Scientist: The antibody covers a patch of loops, a strand and helical surface on an HMA domain-containing protein from Bacteroidota.

Target: MKTLKIWLFSLVLTGLATVGFAQGGKKGEEVKIKTSAVCGMCKATLEKGLAYEKGVNKATLDVESKILTVSYNGEKTSLDKIKKAVNELGYDADNSPAAPRAYDRLDACCKKDAVH

Starting antibody, numbered sequentially along each chain: VH: DVQLQESGPSLVKPSQTLSLTCSVTGDSARRLALSWIRKFPGNRLEYMGYVYNREFFHYNPSLKSRISITRDTSKNQYYLDLNSVTTEDTATYYCANTTLDYWGQGTLVTVSA VL: DIVLTQSPATLSVTPGNSVSLSCRASQSIDDDLHWYQQKSHESPRLLIKYADELMSGIPSRFRGRGRGTRFRLSINSVETEDFGMYFCQQALVYPLTFGGGTKLEIK

Colleague: The structures and binding effects we discuss are all computed, not measured. Each variant is compared with the parent, the best design so far.

Scientist: Does light-chain D32->Y/A91->W, in CDR-L1 and CDR-L3, leave predicted binding intact?

Colleague: No, it impairs it severely, and no reliable pose emerges. Light-chain D32 forms a salt bridge with target R101, while A91 grazes target P100 and R101. Lost charge or added bulk could be responsible.

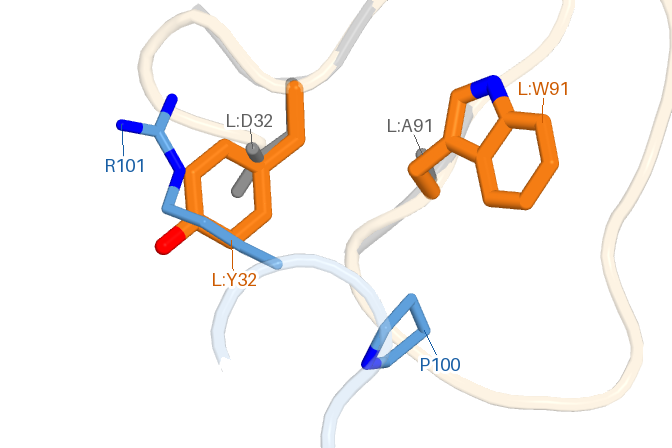
Light-chain D32->Y/A91->W overlaid on the parent's pose near target P100 and R101, with old side chains gray, new ones orange and target residues blue. Dashes in these pictures mark polar contacts in a single prediction; the text follows the consensus of the predictions, so the two can differ.

Scientist: Where does heavy-chain Y52->R/light-chain L96->Q land relative to the parent?

Colleague: On par, by prediction. The pose shifts, and the CDR-H2 arginine trades tyrosine's contact with target K112 for a salt bridge to D92 and packing on Y103. In CDR-L3, glutamine loosens leucine's contact with target P100. These may offset each other, and the parent stays.

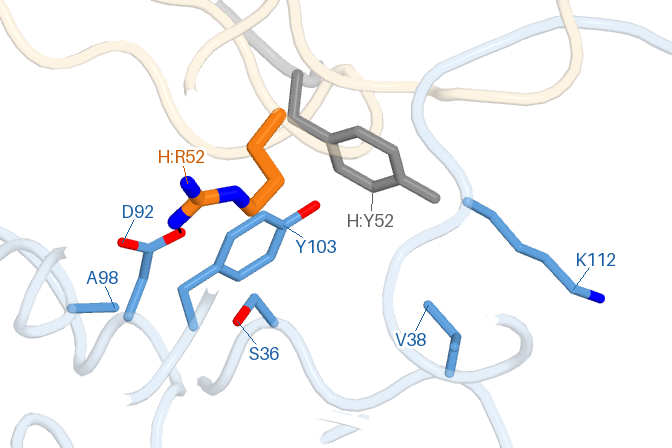
Heavy-chain Y52->R near target D92, Y103 and K112.

Scientist: What's the verdict on heavy-chain R30->K/R31->L, in CDR-H1?

Colleague: Favorable: stronger predicted binding, so this becomes the parent. Lysine reaches target V115, where arginine had no steady partner. Position 31 moves from target V115 and H116 to D113, and heavy-chain L32 gains target K112. The loop may sit better, though neither edit is isolated.

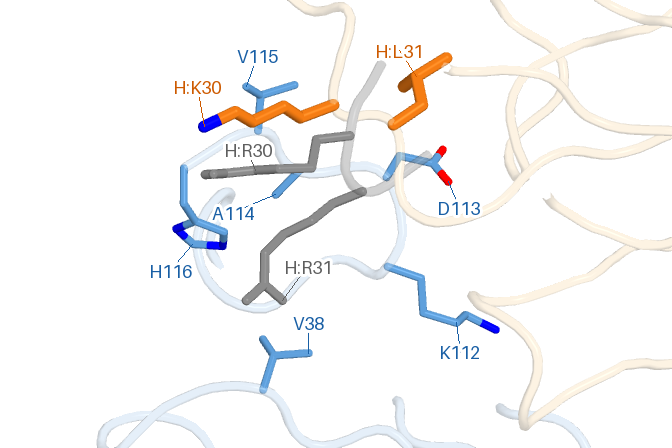
Heavy-chain R30->K/R31->L near target D113, V115 and H116.

Scientist: Tighter or looser after heavy-chain L32->G/Y52->F?

Colleague: Looser, as modelled. Glycine loses leucine's packing and backbone hydrogen bond with target K112. Phenylalanine keeps target S36 and swaps K112 for V38, while heavy-chain T99 loses target Y103. The lost contacts may outweigh the new one.

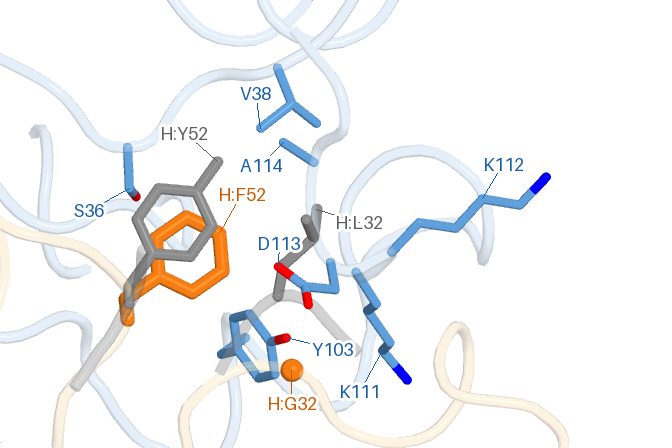
Heavy-chain L32->G/Y52->F near target S36, V38 and K112.

Scientist: Gain, loss or no change from heavy-chain Y52->F/T98->Q?

Colleague: A large predicted gain, and both edits carry forward. Phenylalanine again keeps target S36 and gives up K112, now touching V38 and Y103, which plausibly suit a nonpolar ring. In CDR-H3, glutamine meets target Y103 as threonine did. The pair shares the credit, which comes despite heavy-chain D101 nearing the like-charged target D104.

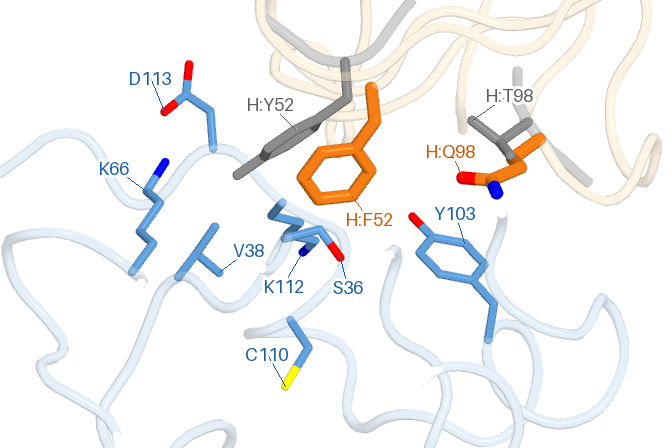
Heavy-chain Y52->F/T98->Q near target S36, V38 and Y103.

Scientist: Does heavy-chain L32->H/light-chain D32->F preserve binding?

Colleague: No, predicted binding falls sharply, with no dependable pose. The parent's leucine lies against target V38 and K111 through D113, where polar histidine may fit poorly. Phenylalanine cannot replace aspartate's salt bridge to target R101.

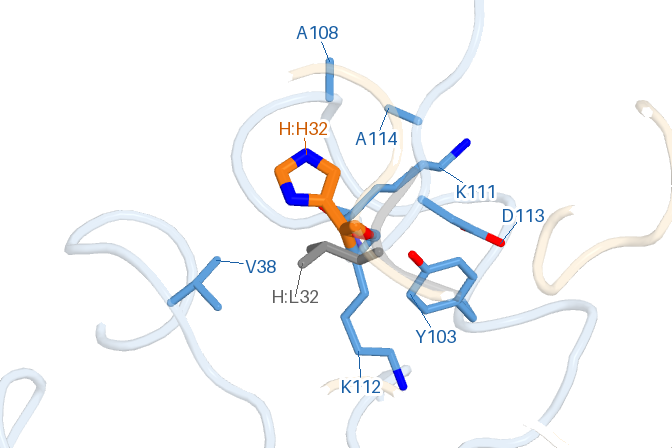
Heavy-chain L32->H near target V38, K111, K112 and D113.

Scientist: Where does heavy-chain Y50->E/light-chain L92->R land?

Colleague: Far below the parent in the predictions, without a settled pose. The CDR-H2 tyrosine hydrogen-bonds to target D92 and rests on P97, so glutamate would put acid beside acid. The CDR-L3 leucine only brushes target P100, and arginine's effect there is unclear.

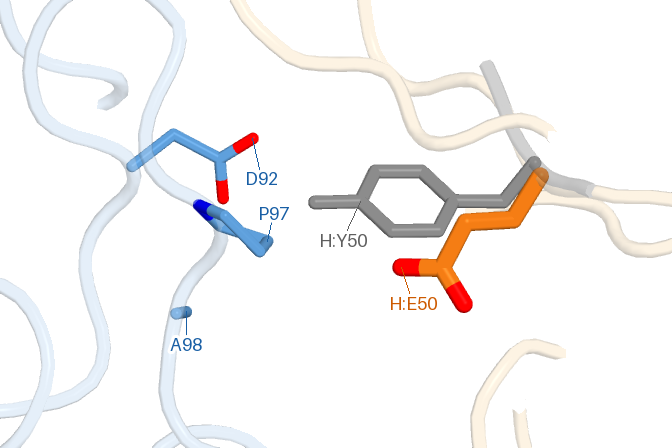
Heavy-chain Y50->E overlaid on the parent's pose near target D92 and P97.

Scientist: What's the verdict on heavy-chain K30->T/L32->G?

Colleague: Unfavorable: much weaker predicted binding. Position 30 loses its backbone hydrogen bond to target D113, and position 32 loses its bond to K111 and most of its packing. The pose shifts, and heavy-chain F52 leaves target S36 and V38, suggesting that CDR-H1 helps position its neighboring loop.

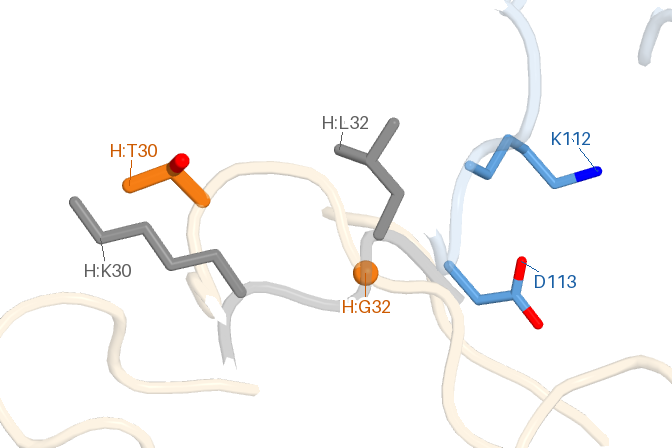
Heavy-chain K30->T/L32->G near target K112 and D113, with the parent overlaid on the new pose.

Scientist: Tighter or looser with heavy-chain E55->D/Q98->V?

Colleague: Looser, by prediction. The shorter CDR-H2 acid switches its salt bridge from target K66 to K34, while valine still touches target Y103. Heavy-chain K30 loses its bond to target D113 and F52 loses target V38, so the cost may be indirect.

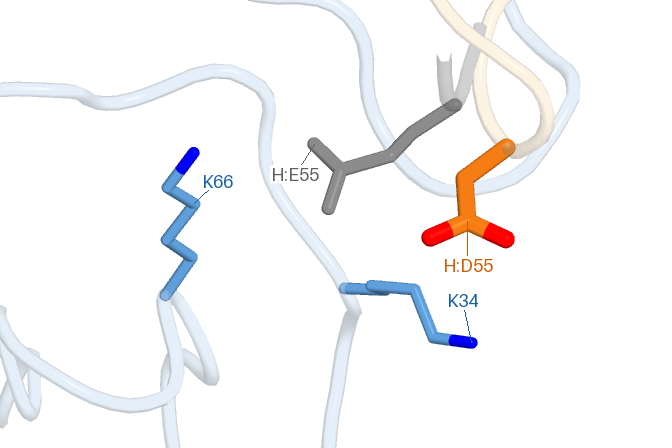
Heavy-chain E55->D near target K34 and K66.

Scientist: Gain or loss from heavy-chain L31->W/light-chain K49->F?

Colleague: A large predicted loss, with no trustworthy pose. Leucine only skims target K111, and tryptophan may crowd that loop. Phenylalanine also removes the framework lysine's salt bridge to target D104.

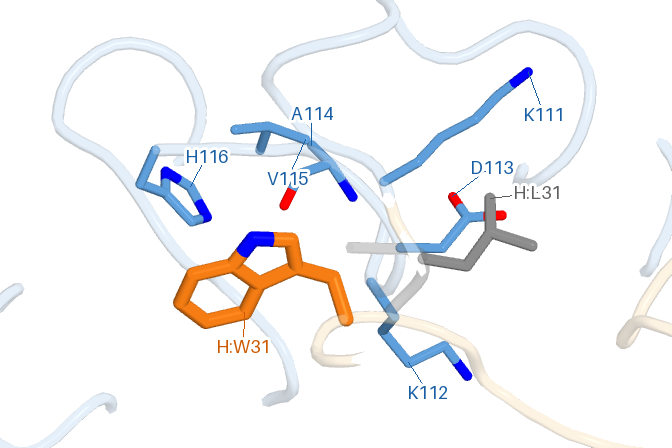
Heavy-chain L31->W beside target K111 through H116.

Scientist: Does light-chain D32->G/Y94->V leave binding intact?

Colleague: No, it is predicted to be badly impaired, and the pose is uncertain. Glycine removes the salt bridge to target R101. Valine replaces a CDR-L3 ring lying on target P97 and P100, and probably covers those prolines less well.

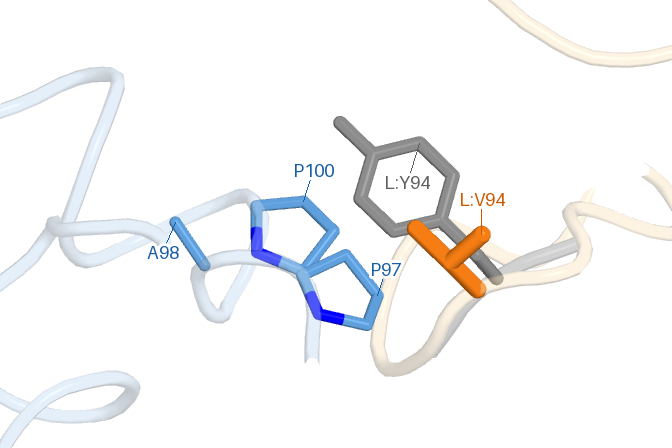
Light-chain Y94->V near target P97, A98 and P100.

Scientist: Where does heavy-chain L32->G/F56->L land?

Colleague: Above the parent in predicted binding, so it takes over. Glycine sheds leucine's packing but, this time, keeps the backbone hydrogen bond to target K111. In CDR-H2, leucine covers target K34, T35, S36, D92 and D94 as phenylalanine did. Heavy-chain F52 trades target Y103 for K66 and A114, while heavy-chain K30's hydrogen bond and E55's salt bridge disappear. Smaller side chains may let the loops resettle, so glycine's value seems to depend on its neighbors.

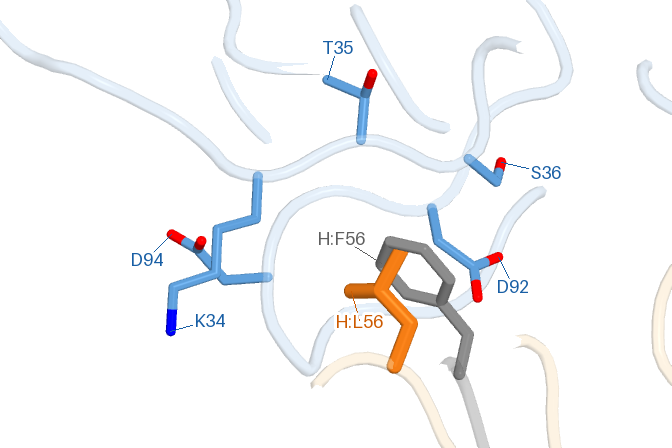
Heavy-chain F56->L near target K34, T35, S36, D92 and D94.

Scientist: What's the verdict on heavy-chain G32->I/light-chain Y94->F?

Colleague: Unfavorable: far weaker predicted binding. Isoleucine packs against target V38, K111 and K112 but lacks glycine's backbone bond. Phenylalanine keeps target P97 and loses P100. The added packing, and a new hydrogen bond from heavy-chain H58 to target D92, apparently cannot compensate.

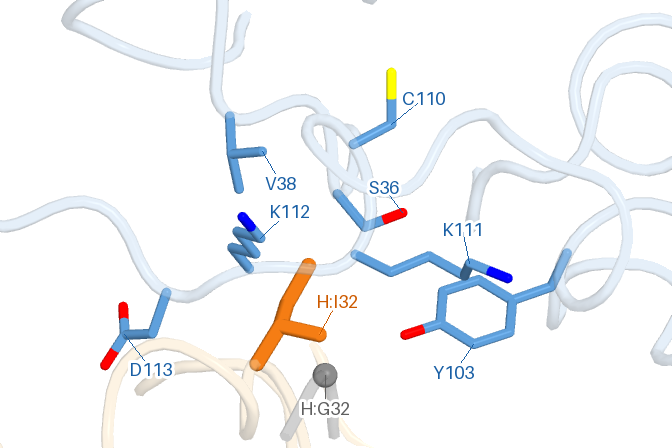
Heavy-chain G32->I near target V38, K111 and K112.

Scientist: Tighter or looser after heavy-chain F52->T/light-chain L92->W?

Colleague: Much looser, as computed. Threonine gives up the ring's contacts with target S36, V38, K66 and A114, only grazing D92, and heavy-chain G32 loses its backbone bond. Tryptophan, like leucine, hardly meets target P100. The missing ring is the likelier cause.

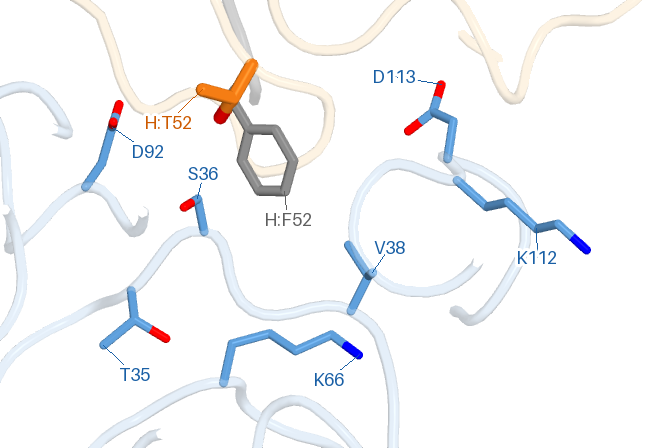
Heavy-chain F52->T near target S36, V38, K66 and D92.

Scientist: Gain or loss from heavy-chain L56->Y/H58->F, both in CDR-H2?

Colleague: A large predicted loss, leaving no credible pose. Tyrosine may crowd leucine's site by target K34 through S36, although phenylalanine fit there earlier. Histidine has only a glancing contact with target P97, so the contacts don't settle the cause.

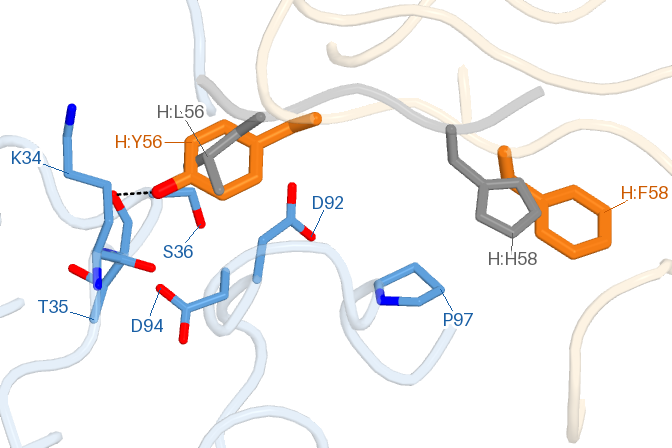
Heavy-chain L56->Y/H58->F near target K34, S36, D92 and P97.

Scientist: Does heavy-chain S28->V/Y50->F preserve binding?

Colleague: No, predicted binding drops steeply, with no reliable pose. The CDR-H1 serine only brushes target K112 and D113. Phenylalanine lacks the hydroxyl that bonds to target D92, a plausible cause, though valine may contribute.

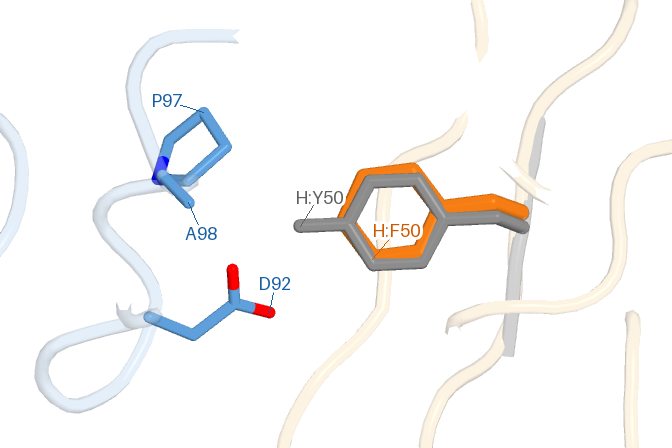
Heavy-chain Y50->F overlaid on the parent's pose near target D92 and P97.

Scientist: Which design is best overall?

Colleague: The one carrying heavy-chain R30->K/R31->L/L32->G/Y52->F/F56->L/T98->Q, with the light chain unchanged. It is predicted to bind far better than the start.

Its sequence: VH: DVQLQESGPSLVKPSQTLSLTCSVTGDSAKLGALSWIRKFPGNRLEYMGYVFNRELFHYNPSLKSRISITRDTSKNQYYLDLNSVTTEDTATYYCANQTLDYWGQGTLVTVSA VL: DIVLTQSPATLSVTPGNSVSLSCRASQSIDDDLHWYQQKSHESPRLLIKYADELMSGIPSRFRGRGRGTRFRLSINSVETEDFGMYFCQQALVYPLTFGGGTKLEIK

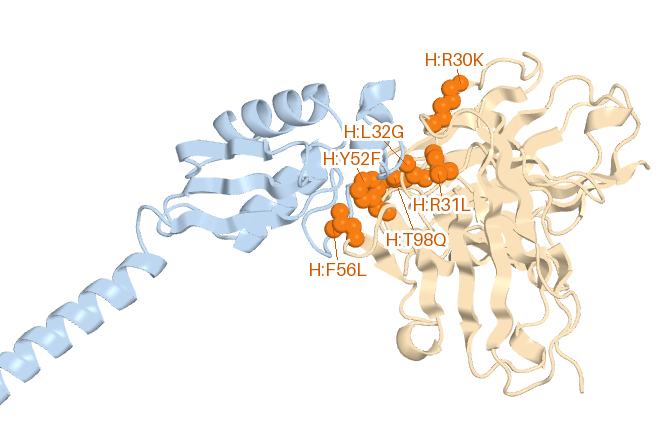
The final complex, with the target pale blue, the antibody pale orange and side chains that differ from the start as orange spheres.

Scientist: What does this target want from a binder?

Colleague: At its helical face, the predictions favor complementary charges: light-chain D31 and D32 for target R101, and light-chain K49 for target D104, which light-chain Y50 also hydrogen-bonds. They favor tyrosine at light-chain 94 over target P97 and P100, and at heavy-chain 50, bonded to target D92.

Elsewhere they favor heavy-chain F52's nonpolar ring by target S36 and V38, L56's compact hydrophobic side chain over target K34 through S36, and Q98 and T99 against target Y103. Heavy-chain CDR-H1 does best with leucine at 31 and a backbone bond from 32 to target K111, using glycine when paired with L56.

Avoid removing the light-chain salt bridges, replacing heavy-chain Y50, shrinking heavy-chain F52 or adding bulk to CDR-H1. Every edit comes paired with another, so these single-position preferences remain inferences.